The target is the toxin ParE1/3/4 from Micrococcales, or possibly one domain of it.

Target sequence: MSVRRVVTSASADEDILGAIDYYVLSGAIDAASGFIDALQDAKDLIAEFPAIGSSRFALETEILDLRDVGVKRFPFIIFYTDDADAVRIHRVLHNSRDLPVGLAGA

Starting minibinder, 71 residues: SLKALFDSLEGGGSTWEEVLKGILAHKTEMNRIRVKLAGKAGRKNRKALEKRYAELYPMYMRLPVLAHEVQ

Predicted starting complex, target first:
């Protein structure tokens, strides 16, 4: 009922397309398709339940409203804020390759 | 338009999935041609594969640019 509008930043768009490129160039087309499915599920989850994400990086980054949820079955984490106008996805980062450096900026 | 497509992503889940699956299909076809050009099929069918690649390439190059404009 109170499903929030979800938007992505330019950086998040690039993160998502980069992940798809990675799987495609590796020949892992089924993984790319599964990643898209899992990403959609995570987007639907935060649209319905914006407060469900972890705040574990909020203090470290000094972004107090920063939340994160995992992309199930894939080593990616969605970083988002529940803004007044929309739930805003800022980054979709690989948990071992991009953290913590990828959290700089937003 | 691409703007309308990304606006749909903001309002519905199935539309976001459909856009990304379409992008995946394009990237997959481009990669299949790239692999064929590097292998045995590329040695036998080079001209046809290069023509197909050239037909797909402009669309592939436009998707990343247009995605940035939706922000």
């Amino acid at each position: 009922m109170s499903v929030r509008r979800v938007v992505t930043s330019a950086s998040a768009d690039e993160d998502i397309l980069g992940a798809i490129d990675y799987y495609v160039l590796s020949g892992a087309i089924d993984a790319a398709s599964g990643f898209i499915d899992a990403l959609q599920d995570a987007k639907d989850l935060i649209a319905e339940f914006p407060a469900i994400g972890s705040s574990r990086f909020a203090l470290e980054t000094e972004i107090l409203d920063l939340r994160d949820v995992g992309v199930k079955r894939f080593p990616f984490i969605i970083f988002y804020t529940d803004d007044a106008d929309a739930v805003r996805i800022h980054r979709v980062l690989h948990n071992s390759r991009d953290l913590p450096v990828g959290l700089a900026g937003a | 338009s691409l703007k309308a497509l990304f606006d749909s992503l903001e309002g519905g889940g199935s539309t976001w999935e459909e856009v990304l699956k379409g992008i995946l299909a394009h990237k997959t076809e481009m990669n299949r041609i790239r692999v064929k050009l590097a292998g045995k099929a590329g040695r036998k069918n080079r001209k046809a594969l290069e023509k197909r690649y050239a037909e797909l390439y402009p669309m592939y190059m436009r998707l990343p640019v247009l995605a940035h404009e939706v922000q």

The site lay mainly on the target's helices, where hydrophobic residues such as Ile16, Leu17, Ile20, Val24 and Ile36 sat alongside the acidic Asp21 and Asp37. A strand carrying Val7 and Thr8 bordered it. The starting binder met this surface chiefly through its second helix.

All structures and effects on binding were inferred by computation, and none was measured. Each candidate was made from the best design so far, called the template, and compared with it. All changes were to the binder.

## Candidate 1: Leu9Val

The change was Leu9Val, and the predicted outcome was about the same binding. Neither side chain, in the binder's first helix, held a steady contact with the target. The pose shifted, with binder Trp16 reaching target Ile16 and binder Glu10 no longer lying against target Arg5. The template stayed.

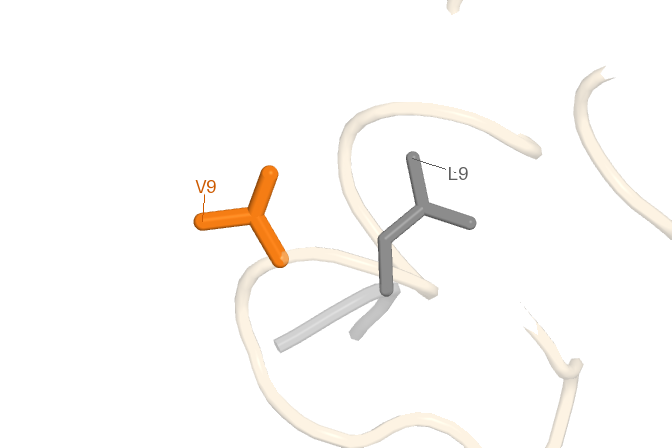
Leu9Val, with the old binder laid onto the new pose, the old side chain gray and the new orange; target residues, blue in close-ups, are too distant to appear. In every panel, a dashed line is a polar contact in that particular model; only those that persist from model to model count as bonds in the text.

## Candidate 2: Lys27Arg

For Lys27Arg, the predicted call was reduced binding. The second-helix lysine had rested against target Asp21 and Val24, forming a salt bridge with the aspartate. Arginine kept the charge, yet the candidate could not be placed reliably. Its broader tip may have fitted poorly, and the lysine was retained.

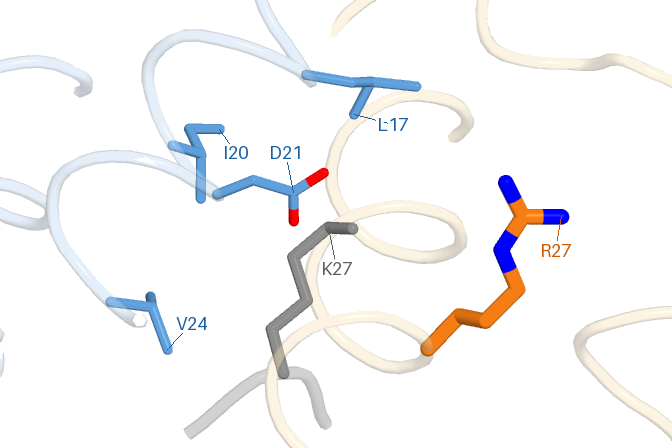
Lys27Arg laid onto the earlier pose, with target Leu17, Ile20, Asp21 and Val24.

## Candidate 3: Leu20Val and Ile23Val

Predicted affinity after Leu20Val and Ile23Val stood roughly level with the template's, though in a different pose. Binder Leu20 had packed against target Ile16 and Ile36, whereas valine only grazed Gln40. Binder position 23 traded target Leu17 for Ile20 and Ile36. The shortened side chains apparently allowed another arrangement of similar merit, and neither was adopted.

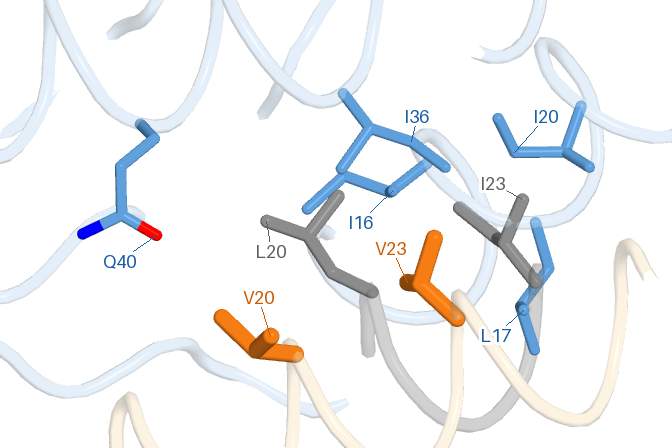
Leu20Val and Ile23Val, with the old binder laid onto the new pose, beside target Ile16, Leu17, Ile20, Ile36 and Gln40.

## Candidate 4: Gln71Thr

In the modelled complex, the Gln71Thr candidate bound about as favorably as the template. The binder's last residue had no lasting contact with the target in either form. Packing of binder Glu10 against target Arg5, and of binder Lys27 against target Val24, lapsed at no evident cost. Glutamine remained.

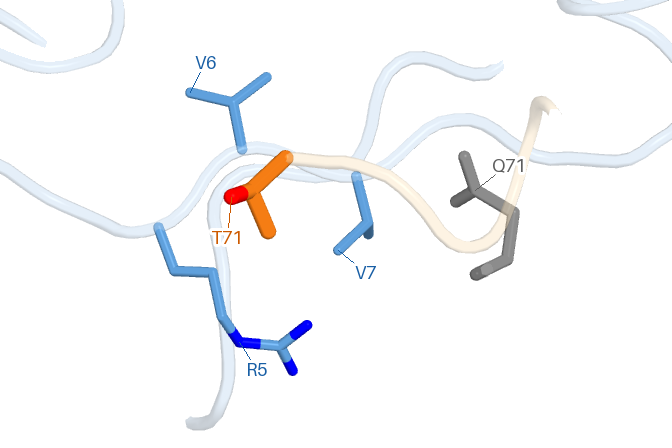
Gln71Thr, with the old binder laid onto the new pose, near target Arg5, Val6 and Val7.

## Candidate 5: Leu9Tyr

Leu9Tyr pushed predicted binding downward and left the pose uncertain. Since binder Leu9 had not engaged the target steadily, the contacts offered no explanation. Valine had been tolerated here, so the large ring may have disturbed the binder's own packing. The change was dropped.

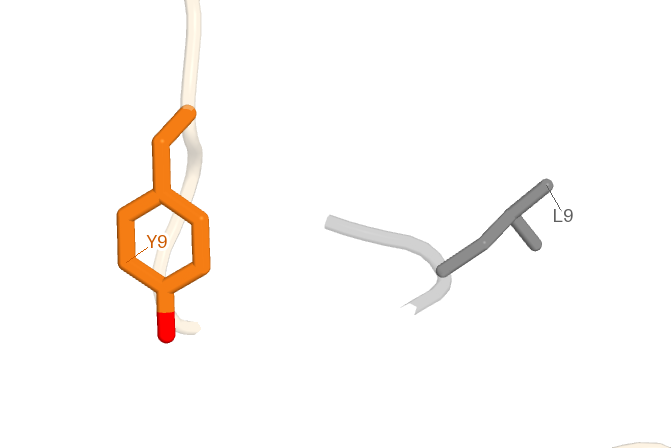
Leu9Tyr laid onto the earlier pose, with no target residue near enough to draw.

## Candidate 6: Glu17Arg

With Glu17Arg, the direction of predicted binding was upward. The second-helix glutamate had held a negative charge close to target Asp37. Arginine formed salt bridges with target Asp37 and Asp41, while preserving the packing and backbone hydrogen bond with Gln40. Turning repulsion into attraction was the likely benefit.

The pose also shifted, bringing binder Val65 against target Asp13 and pairing binder Glu69 with target Arg5. This candidate became the template.

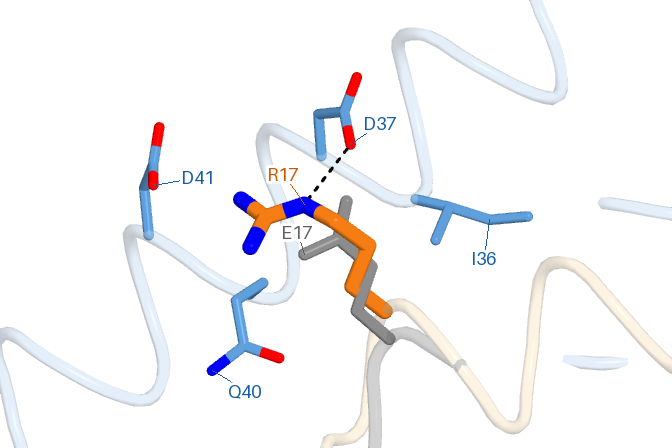
Glu17Arg with target Ile36, Asp37, Gln40 and Asp41.

## Candidate 7: Lys27Met and Ala67Leu

The changes were Lys27Met and Ala67Leu, and the predicted outcome was a large improvement. Methionine gave up the salt bridge to target Asp21 but lay across Leu17, Ile20, Asp21 and Val24, a mostly nonpolar patch suited to a flexible, uncharged chain. In the binder's third helix, Ala67 had only brushed the target, while leucine reached Asp13 and Leu17.

Binder Leu24 also gained target Ile20, and binder Trp16 moved from target Thr8 and Ile89 to Ile16 and Gln40. Fuller hydrophobic coverage plausibly explained the gain, but neither change was tested alone. Both entered the template.

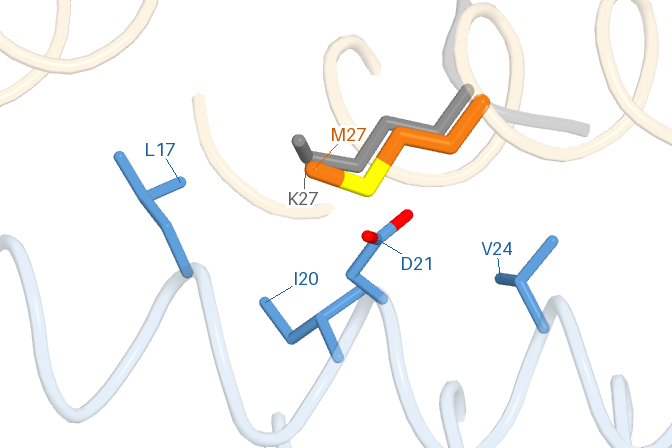
Lys27Met with target Leu17, Ile20, Asp21 and Val24.

## Candidate 8: Gln71Phe

For Gln71Phe, the predicted call was little effect on binding. Binder Gln71 by now lay against target Val7 and Thr8, hydrogen bonding to the threonine's side chain and backbone. Phenylalanine kept only the packing on Thr8, and binder Trp16 shifted toward target Val6 and Thr8. The terminal hydrogen bonds seemed dispensable, but the template stayed.

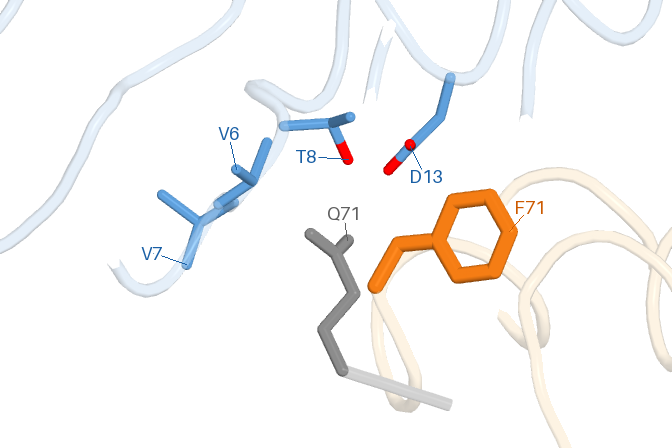
Gln71Phe with target Val6, Val7, Thr8 and Asp13.

## Candidate 9: Gln71Asn

Computed affinity after Gln71Asn stood about level with the template's. The shorter amide lost its packing against target Thr8 but still hydrogen bonded to it and touched Val7. Similar chemistry did much the same job, and glutamine was kept.

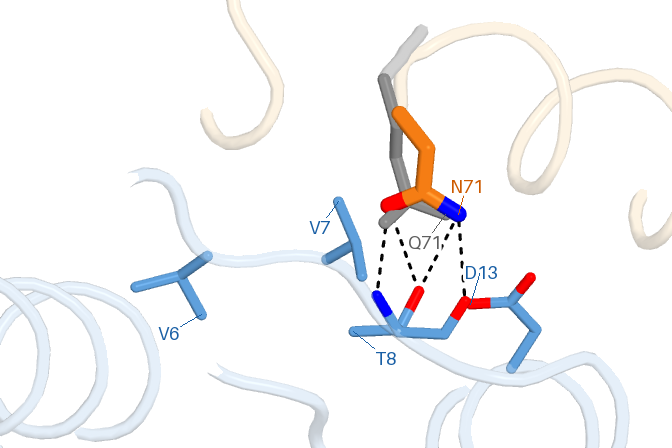
Gln71Asn with target Val6, Val7, Thr8 and Asp13.

## Candidate 10: Ile23Phe

In the model, the Ile23Phe candidate bound far less favorably than the template. Isoleucine had packed against target Leu17, whereas phenylalanine found no steady partner. Binder Leu24 lost target Ile20, and binder Trp16 moved back toward target Thr8 and Ile89. The ring was probably too bulky for this spot and unsettled its neighbors. It was rejected.

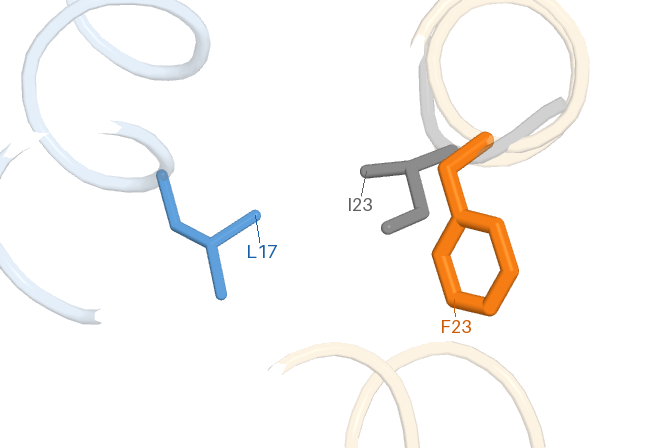
Ile23Phe with target Leu17.

## Candidate 11: Arg17His

Arg17His moved predicted binding essentially nowhere. Histidine replaced the salt bridge to target Asp37 with a hydrogen bond, stayed against Gln40 and added packing on Ile36. This suggested that a full positive charge was unnecessary, provided the side chain could partner the aspartate without repelling it. Arginine stayed in the template.

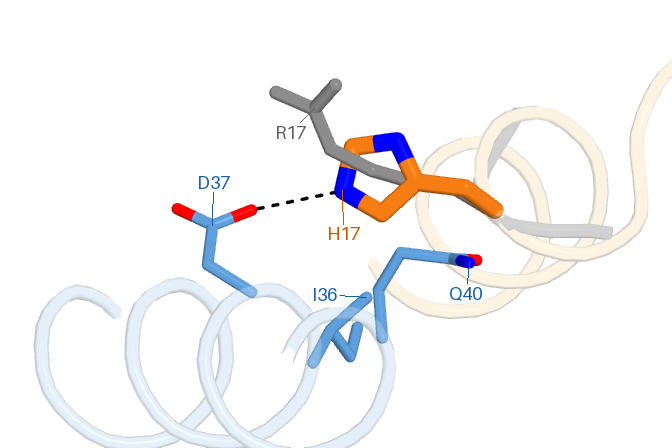
Arg17His with target Ile36, Asp37 and Gln40.

## Candidate 12: Asn31Asp and Leu63Phe

With Asn31Asp and Leu63Phe, predicted binding showed no clear direction. Aspartate at binder position 31 still touched target Val24 but, lacking an amide donor, lost the hydrogen bond to its backbone. In the third helix, phenylalanine packed against target Leu17, which leucine had barely reached. The effects may have cancelled or both been small. Neither change was kept.

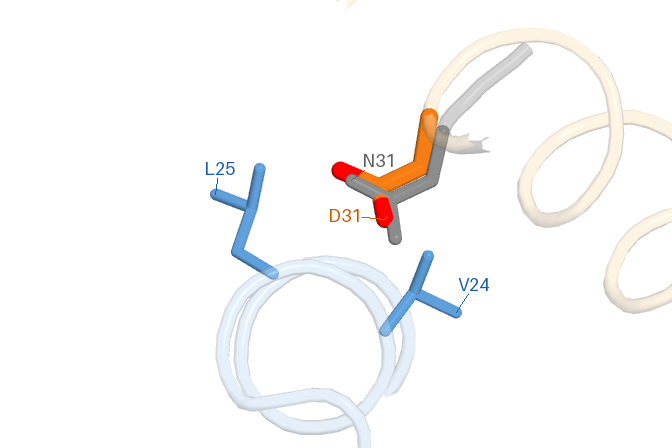
Asn31Asp with target Val24 and Leu25.

## Candidate 13: Pro64Glu

The change was Pro64Glu, and the predicted outcome was a large improvement. The contacts did not account for it, as both residues packed against target Leu17. Binder Asn31 and Tyr60 even lost hydrogen bonds to target Val24 and Asp21, respectively, and binder Leu67 left target Asp13.

Proline lacks a backbone hydrogen bond donor and can distort a helix, so replacing it may have let the binder's third helix settle better. This candidate became the template.

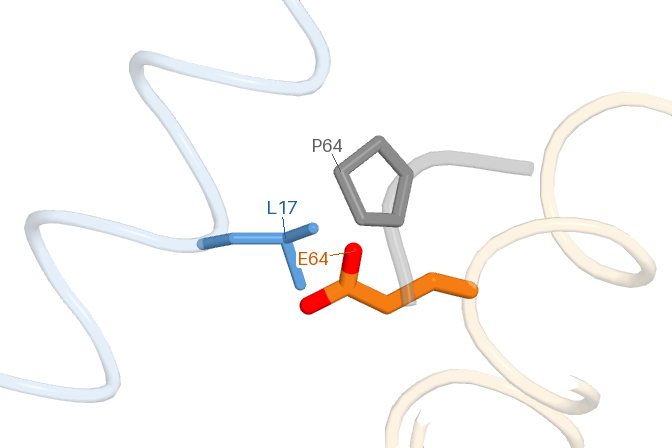
Pro64Glu with target Leu17.

## Candidate 14: Met27Asn and Gln71Ile

For Met27Asn with Gln71Ile, the predicted call was sharply reduced binding, and no dependable pose emerged. Methionine had covered target Ile20, Asp21 and Val24, while glutamine had engaged Val7 and Thr8. Because binder position 71 had tolerated other residues, the short, polar asparagine was the likelier cause, though this was not isolated. Both changes were discarded.

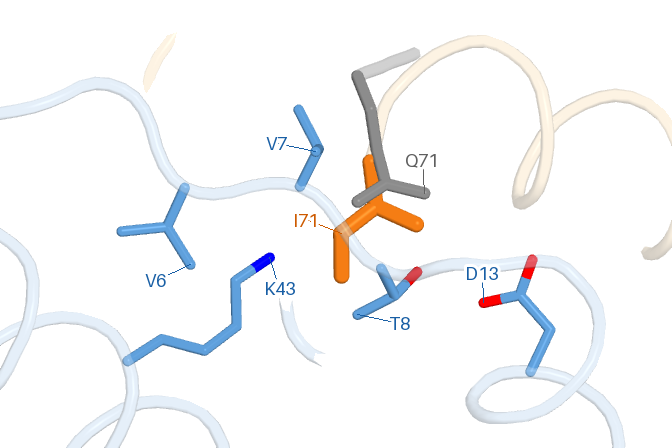
Gln71Ile laid onto the earlier pose, with target Val6, Val7, Thr8, Asp13 and Lys43.

## Candidate 15: Leu24Phe

Predicted affinity after Leu24Phe stood below the template's. Leucine had nestled among target Ile20, Ala32, Ser33 and Ile36. Phenylalanine kept those partners and added Val24 and Ile29, but binder Thr28 lost target Ile29 and binder Trp16 lost target Gln40. Despite touching more, the ring may have crowded a space that leucine already filled. Leucine was retained.

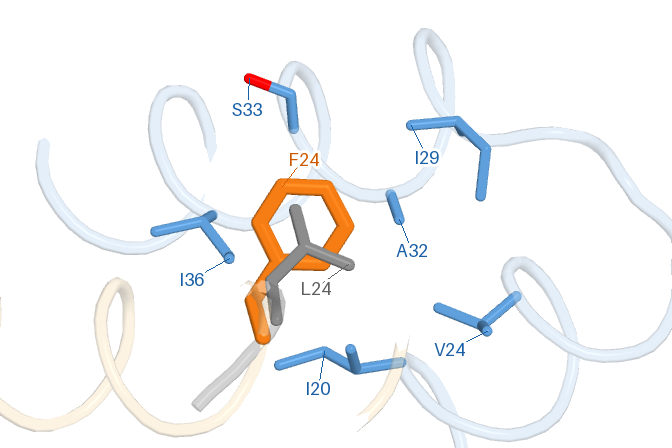
Leu24Phe with target Ile20, Val24, Ile29, Ala32, Ser33 and Ile36.

## Candidate 16: Arg17Glu and Glu64Pro

In the modelled complex, the candidate with Arg17Glu and Glu64Pro bound far less favorably. Both changes restored starting residues, so a negative charge again faced target Asp37 and proline returned beside target Leu17. The contacts lost with Pro64Glu reappeared without rescuing the candidate. The decline agreed with the earlier single changes at these positions, and the template stayed.

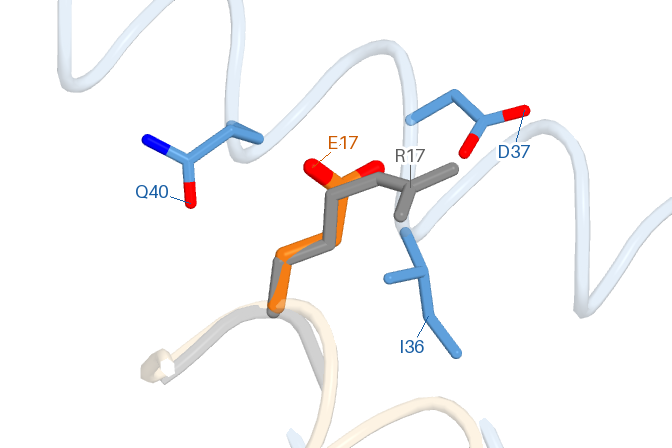
Arg17Glu with target Ile36, Asp37 and Gln40.

## Candidate 17: Leu20Glu and Glu64Leu

Leu20Glu and Glu64Leu together pushed predicted binding steeply downward, leaving no trustworthy pose. Binder Leu20 had sat against target Ile16 and Ile36, where burying a carboxylate would probably be costly. Losing binder Glu64, beside target Leu17, may also have mattered, and the effects could not be separated. Neither change was adopted.

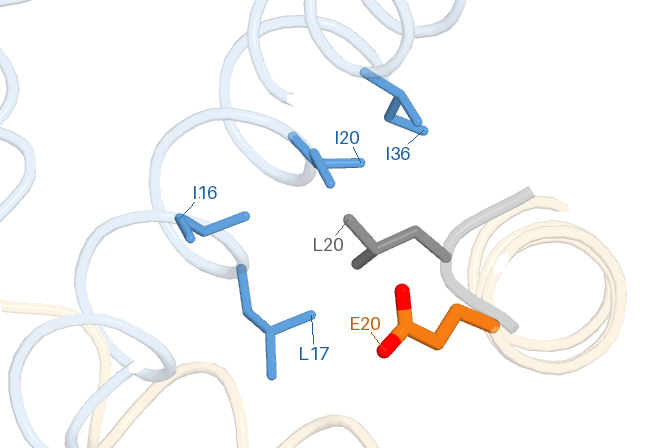
Leu20Glu laid onto the earlier pose, with target Ile16, Leu17, Ile20 and Ile36.

## The resulting design

The best design overall was candidate 13, carrying Glu17Arg, Lys27Met, Pro64Glu and Ala67Leu. It was predicted to bind far better than the starting binder, with a confidently modelled interface.

Final sequence: SLKALFDSLEGGGSTWREVLKGILAHMTEMNRIRVKLAGKAGRKNRKALEKRYAELYPMYMRLEVLLHEVQ

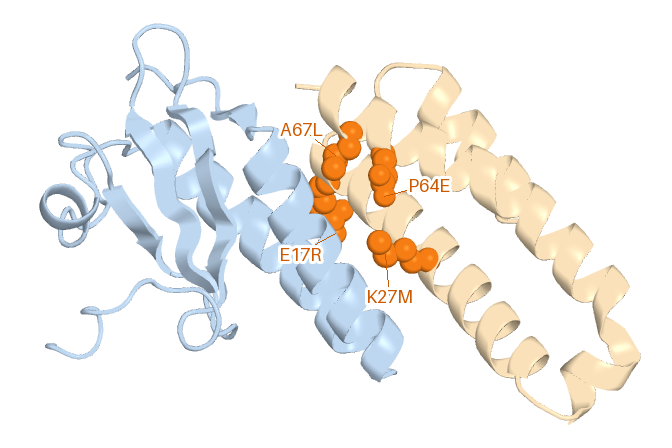
The whole final complex, with the target pale blue, the binder pale orange and the side chains that differ from the start as orange spheres.

## What the predictions favored

The binder's second helix carried the interface. Its Trp16 lay against target Ile16, Leu39, Gln40 and Lys43, while its Leu20, Ile23, Leu24 and Met27 covered the hydrophobic face formed by target Ile16, Leu17, Ile20, Val24 and Ile36. The predictions favored aliphatic side chains of moderate size at binder positions 20, 23 and 24, and methionine at 27 together with leucine at 67.

Beside target Asp37, they favored arginine or histidine at binder position 17, with binder Lys21 also pairing with that aspartate. Near target Leu17, they preferred glutamate to proline at binder position 64. Binder position 71 accepted varied side chains.

The models argued against an acid at binder position 17, phenylalanine at 23 or 24, arginine at 27 and tyrosine at 9. Asparagine at 27 and glutamate at 20 also looked like choices to avoid, although each was tested only alongside another change.